# Nanobody design against a DUF4892 domain-containing protein

The target is a DUF4892 domain-containing protein from Alphaproteobacteria.

Target sequence: MLLLVLFGAAQAMAASPPRLLSDLDIPLMPGFVEEGDSRVVFDTPQGRIIEVRAMGQQNRQKTLDYYRLLLPSLGWRRIADKSADCGAFCLMARREAEILKLTVTEIKQPRHKTLIYFSVNPE

Starting nanobody, numbered sequentially along the chain: QVQLQESGGGLVQPGGSLRLSCAASGFTFNVLAMSWVRQAPGEGREWVSAILVRSGRIYYADSVKGRFTIARDNVKNTLYLLMDSLKSDDTAVYYCARLDIPPDGGGFTIIWGQGTQVTVSS

Predicted complex (target, then binder):
Amino acid sequence: MLLLVLFGAAQAMAASPPRLLSDLDIPLMPGFVEEGDSRVVFDTPQGRIIEVRAMGQQNRQKTLDYYRLLLPSLGWRRIADKSADCGAFCLMARREAEILKLTVTEIKQPRHKTLIYFSVNPE
Amino acid sequence: QVQLQESGGGLVQPGGSLRLSCAASGFTFNVLAMSWVRQAPGEGREWVSAILVRSGRIYYADSVKGRFTIARDNVKNTLYLLMDSLKSDDTAVYYCARLDIPPDGGGFTIIWGQGTQVTVSS
């Protein structure tokens, strides 16, 4: 009976439109799915705060390159990370008053996975 | 194959107005975004404005906000950029771009127009 509670994870539908991180209008790279219960959304007077995680199997450099090429078409302009928080597998971008930080990590145990962290904050 | 053709550029005085058009032809997949990007002489491309097709959200670069208006005519399959209060810094080649995503998720395609020159001279 407790396994039925875990069925809340989204299932992919055949022939469905491409999946988007709906609050961001950012498509998921092929082979990634949004991690269930990872999404946090707050509205503040300064703007919205959105955090969400996606999981897949793609190489992390390939994953970063995918978004580096895609995001400008969605209005995100790459910016330099002034805080030194954004390392080699990270990018920061600005769209109007919003700052996106996208971080790609790999987990090797128990199985290899690639994680994408999407974090949007008001500037 | 989708083709984009910009028009409406020209020479204007500071404070003037122009309307750019971007006509699309050919077969497309899912369109996620339509945008304007500009390139001034000797500089990289600068994103100007976008419409996100599914949500209808519209975004502007800080440098043009309040002066430029992006609009879409679905009947004519045309994207517009209405430019008011033009400044010399707006001088650039303006490109229309579309982000298309195939239904089966093989990747994405960015389709660019050939550009139209806007010159604002004092």

All structures and outcomes here are predicted by a model, and none has been checked by experiment.

## CDR2 and the neighbouring loops

The first variant changes the binder's arginine 57 to threonine, in CDR2, and ranks lower than the starting design. The model cannot place either one reliably on the target, so contacts offer no explanation. The starting design remains the parent, the best design so far, from which the next variant is made.

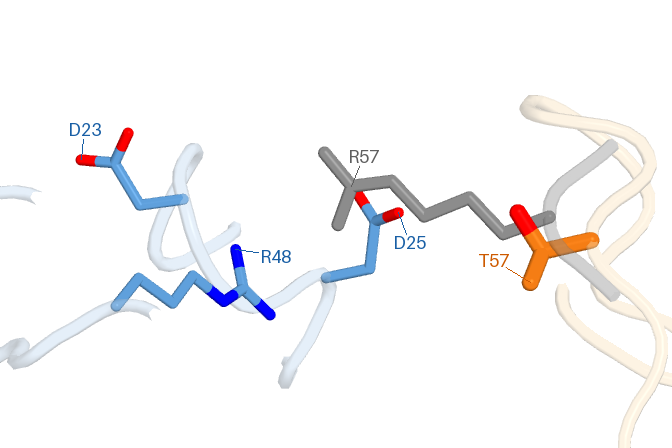
Arginine 57 to threonine with target Asp23, Asp25 and Arg48; close-ups show the old side chain in gray, the new one in orange and target residues in blue. These views use one predicted model apiece and draw its polar contacts as dashes; a bond that most other predictions lack is treated as absent in the text.

Changing arginine 54 to tyrosine, also in CDR2, gives a better predicted binder, which becomes the parent. The complex now has a defined arrangement, with Tyr54 lying against target Pro17, Pro18 and Leu20. Aromatic rings pack well against prolines, which may help settle the binder in this background.

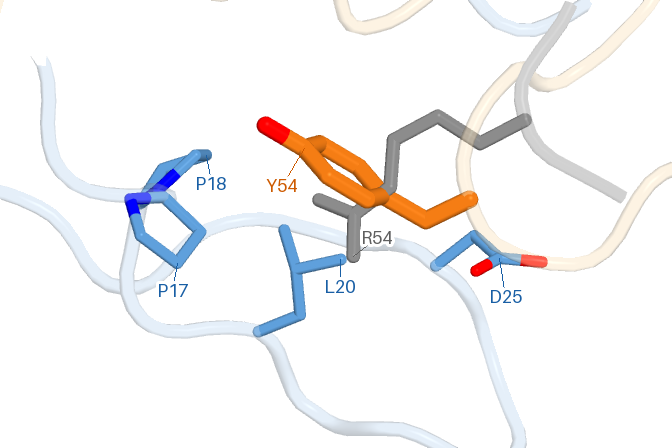
Arginine 54 to tyrosine, with target Pro17, Pro18, Leu20 and Asp25.

With phenylalanine 29 to aspartate in CDR1 and isoleucine 101 to glutamate in CDR3, the design is far less likely to bind, by the model. In the parent, Phe29 has no consistent target contact, while Ile101 rests on target Pro18. The variant has no reliable placement. A charge beside that nonpolar proline could be costly, as could losing a phenylalanine that often supports CDR1, but the two effects cannot be separated.

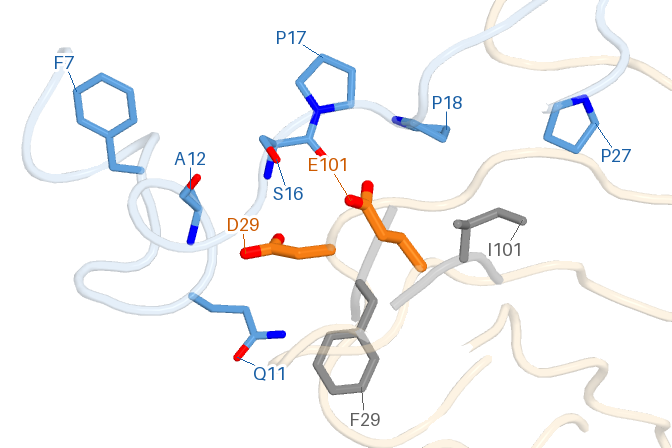
Isoleucine 101 to glutamate and phenylalanine 29 to aspartate, laid onto the parent's pose, with target residues including Ser16, Pro17, Pro18 and Pro27.

## The surface around target Asp25, Pro27 and Leu74

The next variant pairs leucine 32 to tyrosine in CDR1 with leucine 52 to methionine in CDR2, and ranks far lower. The parent's Leu32 sits against target Leu20, Pro27 and Leu74, and its Leu52 meets target Asp25 and Leu74. With both replaced, the model no longer settles on a complex.

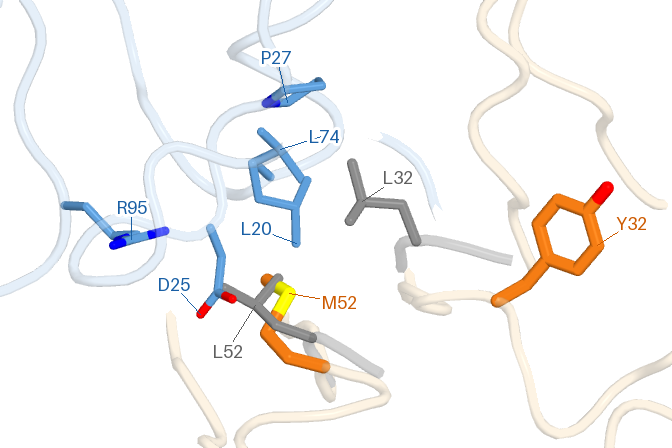
Leucine 32 to tyrosine and leucine 52 to methionine, laid onto the parent's pose, with target Leu20, Asp25, Pro27, Leu74 and Arg95.

Leucine 32 to tyrosine alone makes a far poorer predicted binder, again without a dependable placement. This mutation is therefore enough to cause a large loss. The nonpolar patch of target Leu20, Pro27 and Leu74 probably fits leucine but cannot accommodate a longer, rigid ring tipped with a hydroxyl.

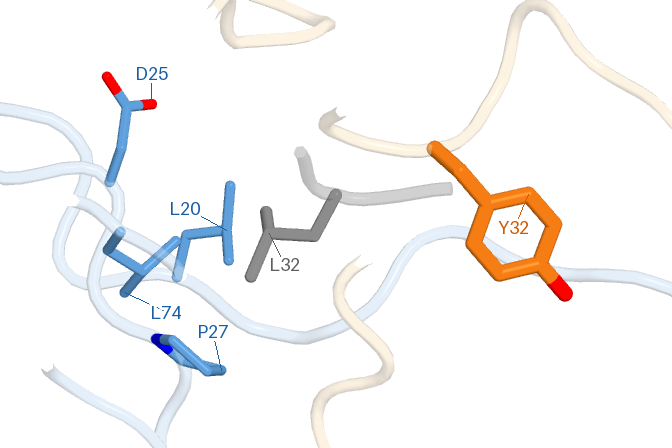
Leucine 32 to tyrosine, laid onto the parent's pose, with target Leu20, Asp25, Pro27 and Leu74.

Serine 55 to threonine and arginine 57 to histidine, both in CDR2, leave the ranking about the same, and the parent stays. Thr55 keeps serine's hydrogen bond to target Asp25 and adds packing there. His57 trades arginine's closeness to the like-charged target Arg48 for a hydrogen bond and packing with Asp25. Binder Tyr59 also gains a hydrogen bond to Asp25, while binder Leu52 loses touch with target Leu74. The new contacts bring no clear net benefit.

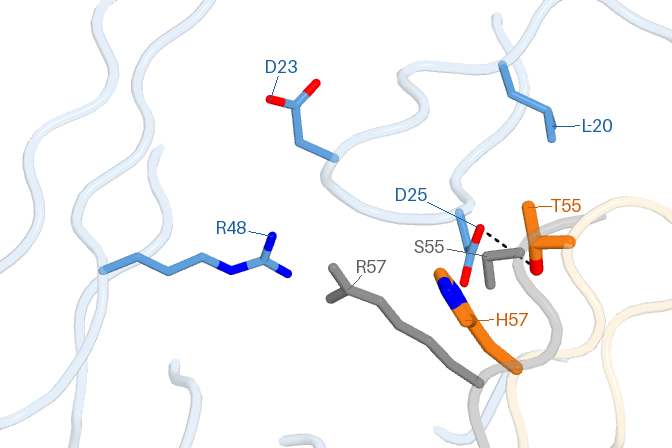
Arginine 57 to histidine and serine 55 to threonine, with target Leu20, Asp23, Asp25 and Arg48.

Combining leucine 52 to methionine with leucine 99 to isoleucine, in CDR3, ranks higher, and both mutations are carried forward. Met52 keeps the contacts with target Asp25 and Leu74. Ile99 touches only target Ser73, where leucine also reached Leu70 and Leu74. Elsewhere in the binder, framework Trp47 now meets target Leu74, and Tyr59 forms a hydrogen bond to target Asp25. The gain may come from a small adjustment in how the binder sits, and neither mutation can be credited alone.

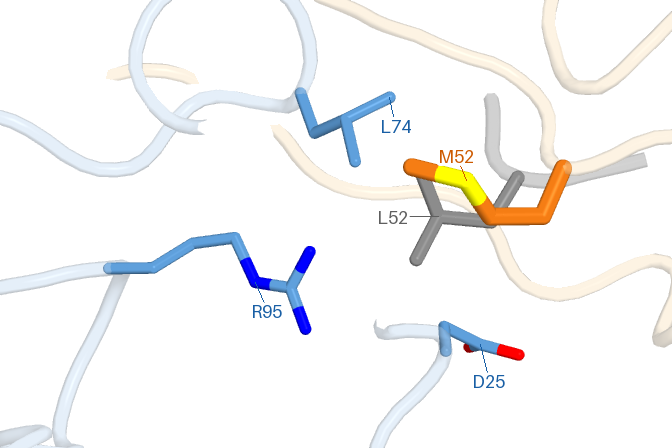
Leucine 52 to methionine, with target Asp25, Leu74 and Arg95.

On this new parent, leucine 32 to tyrosine, serine 55 to threonine and arginine 57 to histidine together make binding far less likely, by the model. The parent has Leu32 against target Pro27 and Leu74, and holds target Asp25 through a hydrogen bond from Ser55 and a salt bridge from Arg57. The variant's position is uncertain. Tyr32 is the likeliest cause, since the other two mutations were tolerated earlier.

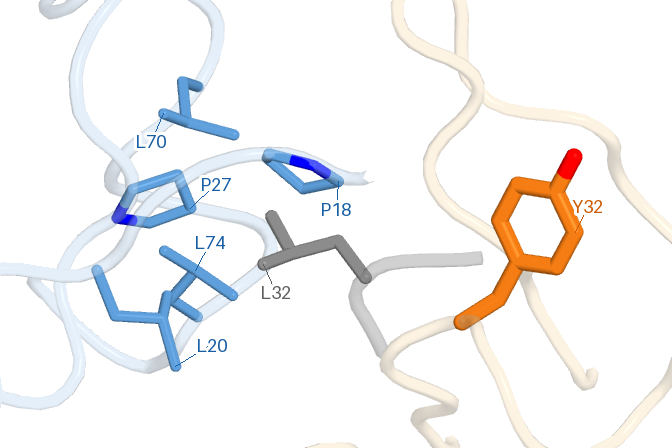
Leucine 32 to tyrosine, with target Pro18, Leu20, Pro27, Leu70 and Leu74.

Made by itself on the same parent, leucine 32 to tyrosine ranks far lower. Leucine's packing against target Pro27 and Leu74 gives way to an unresolved complex. Met52 and Ile99 evidently do not make this site tolerant of tyrosine.

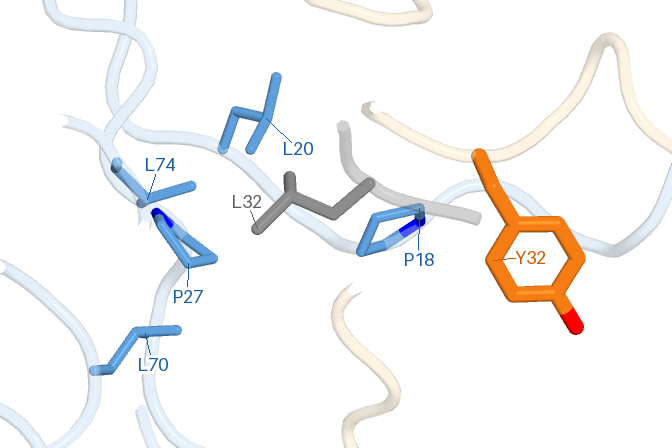
Leucine 32 to tyrosine, laid onto the parent's pose, with target Pro18, Leu20, Pro27, Leu70 and Leu74.

A variant carrying leucine 32 to tyrosine, tyrosine 54 to arginine and arginine 57 to histidine is a far poorer predicted binder. It gives up Leu32's nonpolar contacts, Tyr54's packing against target Pro17 and Pro18, and Arg57's salt bridge, and no trustworthy arrangement emerges. Because Tyr32 alone causes a large drop, the result says little about the other two mutations.

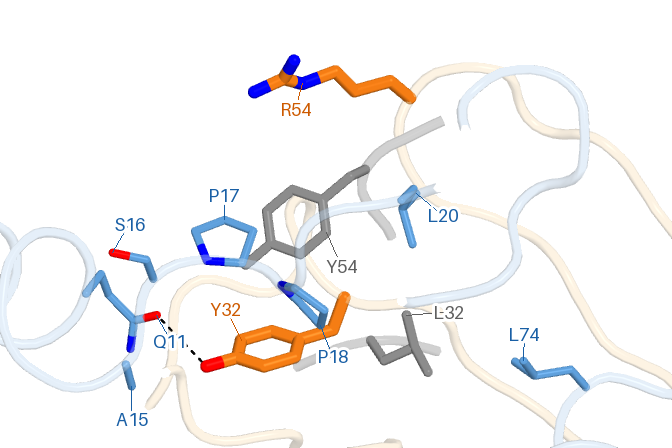
Leucine 32 to tyrosine and tyrosine 54 to arginine, with target residues including Pro17, Pro18, Leu20 and Leu74.

## CDR2 opposite target Asp25

Arginine 57 to aspartate, together with glycine 107 to valine in CDR3, ranks lower. Asp57 still touches target Asp25, but two negative charges now face each other in place of a salt bridge. Gly107 only grazes target Tyr66, and Val107 makes no lasting contact. Repulsion is a plausible cause, though valine may also restrict the shape of CDR3.

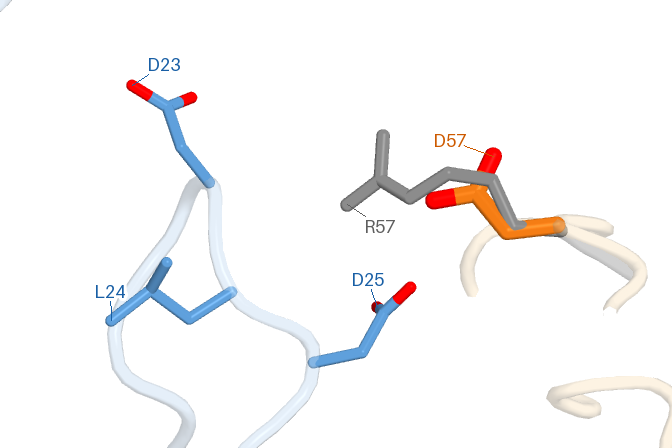
Arginine 57 to aspartate, with target Asp23, Leu24 and Asp25.

Changing arginine 57 to isoleucine leaves the design far less likely to bind, by the model. The salt bridge to target Asp25 is gone, and the binder has no well-defined position. A branched hydrocarbon offers that carboxylate no polar partner, which may explain the loss.

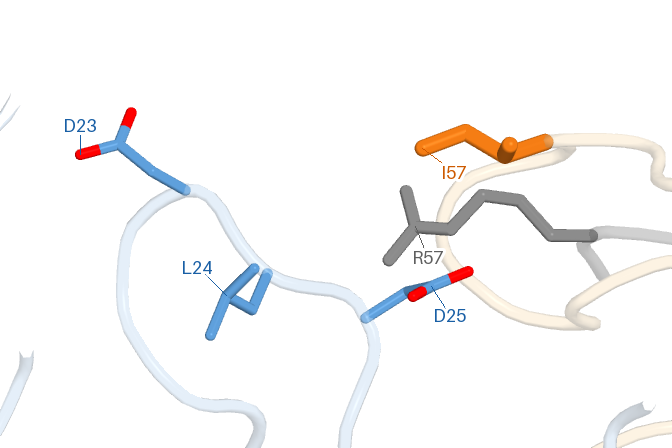
Arginine 57 to isoleucine, with target Asp23, Leu24 and Asp25.

Asparagine 30 to aspartate in CDR1, with arginine 57 to threonine, produces a far poorer predicted binder that cannot be placed reliably. The parent's Asn30 only brushes target Ser16, whereas Arg57 pairs with target Asp25. Threonine, which also lowered the starting design's rank, may be too short to replace arginine, but the new charge at position 30 could contribute.

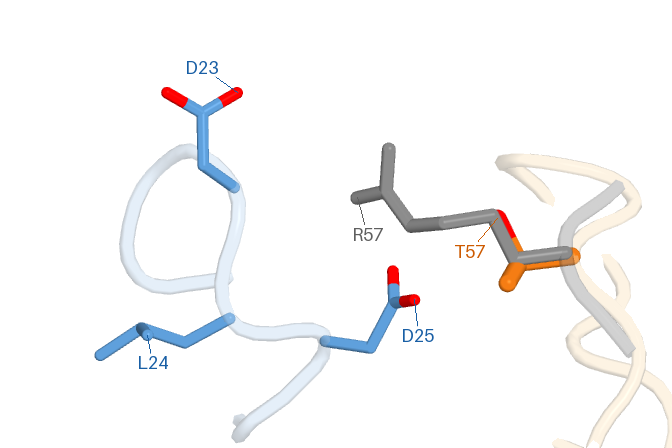
Arginine 57 to threonine, laid onto the parent's pose, with target Asp23, Leu24 and Asp25.

Arginine 57 to histidine on its own ranks about level with the parent and is not kept. His57 replaces the salt bridge with a hydrogen bond and packing against target Asp25. A full positive charge thus seems dispensable if the side chain can reach the carboxylate and donate a hydrogen bond.

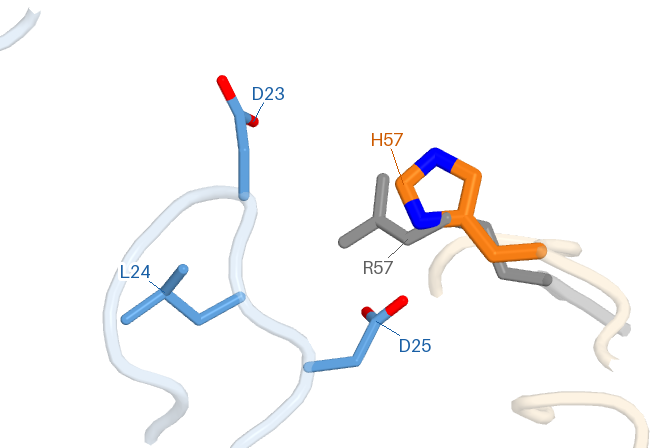
Arginine 57 to histidine, with target Asp23, Leu24 and Asp25.

Together, tyrosine 54 to arginine, serine 55 to threonine and arginine 57 to histidine give a better predicted binder, which becomes the parent. Arg54, the original residue, keeps the contact with target Pro17 but not Pro18. Thr55 and His57 both hydrogen-bond to target Asp25, and His57 also packs against it. Binder Ile101 gains a contact with target Pro30, while binder Met52 loses its contact with target Leu74. These shifts do not single out a cause, but they suggest that tyrosine's earlier advantage depends on the surrounding residues.

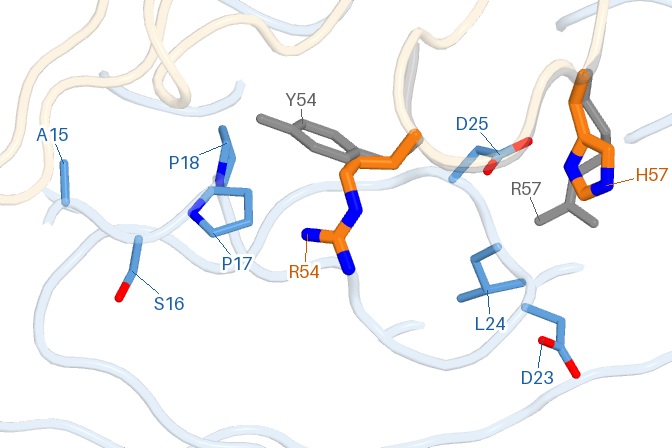
Arginine 57 to histidine and tyrosine 54 to arginine, with target residues including Pro17, Pro18 and Asp25.

## The target helix and the region around target Arg95

The next variant combines phenylalanine 29 to glutamine, tyrosine 59 to tryptophan in CDR2 and phenylalanine 108 to methionine in CDR3, and ranks far lower. In the parent, Phe29 touches target Ala15, and Phe108 lies on the target's helical Tyr66, Leu69 and Leu70. Binder Tyr59 hydrogen-bonds to target Asp25 and Arg95 and packs against both, as well as Glu96. The variant yields no convincing complex. Tryptophan's bulk and lack of a hydroxyl could be responsible, but so could the loss of either phenylalanine.

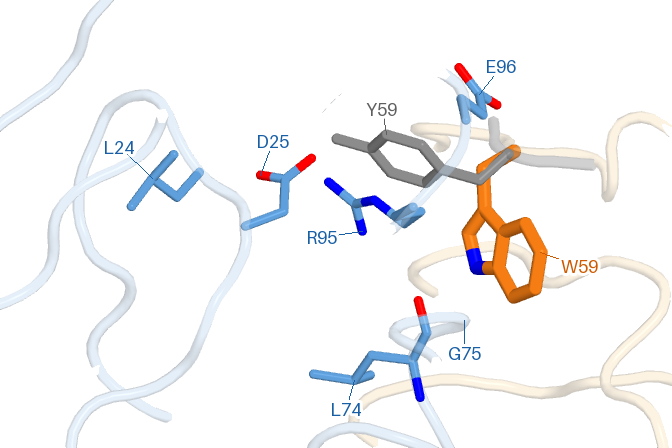
Tyrosine 59 to tryptophan, with target residues including Asp25, Arg95 and Glu96.

With phenylalanine 29 to asparagine, isoleucine 99 to valine and phenylalanine 108 to tyrosine, the design is less likely to bind, by the model. Tyr108 preserves the contacts with target Tyr66, Leu69 and Leu70. Asn29, however, only skims target Ala15 through Pro18, and Val99 exchanges packing against target Ser73 for glancing contact with Leu70, Ser73 and Leu74. Looser packing by the two smaller residues is a reasonable explanation, although a cost from the new hydroxyl cannot be excluded.

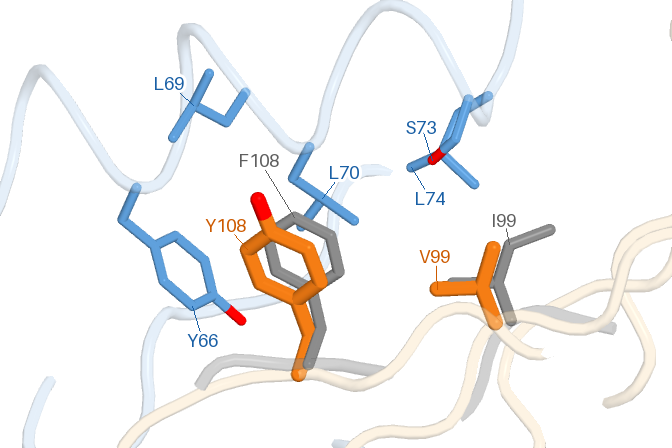
Phenylalanine 108 to tyrosine and isoleucine 99 to valine, with target Tyr66, Leu69, Leu70, Ser73 and Leu74.

## The interface as a whole

The best design overall carries leucine 52 to methionine, serine 55 to threonine, arginine 57 to histidine and leucine 99 to isoleucine. It ranks far higher than the starting design, and its interface is predicted with moderate confidence.

Final sequence: QVQLQESGGGLVQPGGSLRLSCAASGFTFNVLAMSWVRQAPGEGREWVSAIMVRTGHIYYADSVKGRFTIARDNVKNTLYLLMDSLKSDDTAVYYCARIDIPPDGGGFTIIWGQGTQVTVSS

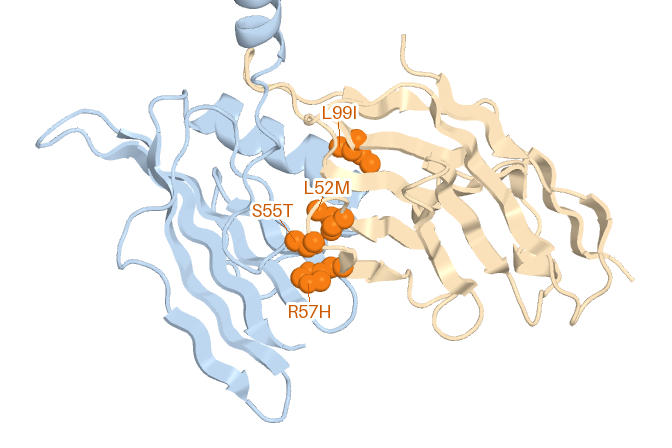
The whole final complex, with the target in pale blue, the binder in pale orange and side chains that differ from the start as orange spheres.

The predictions favor a binder that covers the target's prolines and helical surface with nonpolar side chains. The clearest case is binder Leu32, against target Pro18, Pro27 and Leu74. Binder Ile101 meets target Pro18, Pro27 and Pro30, Phe108 and Ile99 lie along the helix, and Phe29 touches target Ala15, though these four were changed only in combinations.

Around target Asp25, the predictions favor hydrogen-bond donors: threonine or serine at binder position 55, histidine or arginine at 57, and Tyr59, with Met52 packed alongside. Position 54 can meet target Pro17 with arginine or tyrosine, depending on the background. The framework adds contacts that no mutation probed: Trp47 with target Ser73 through Gly75, the Tyr60 backbone with target Glu96, and salt bridges from Asp62 to target Arg94 and from Lys65 to target Glu96.

The predictions argue against tyrosine at 32 and against isoleucine, threonine and probably aspartate at 57. Less certainly, they also disfavor a charge at 101, polar replacements for Phe29, tryptophan at 59 and smaller or nonaromatic substitutes for Ile99 and Phe108, respectively.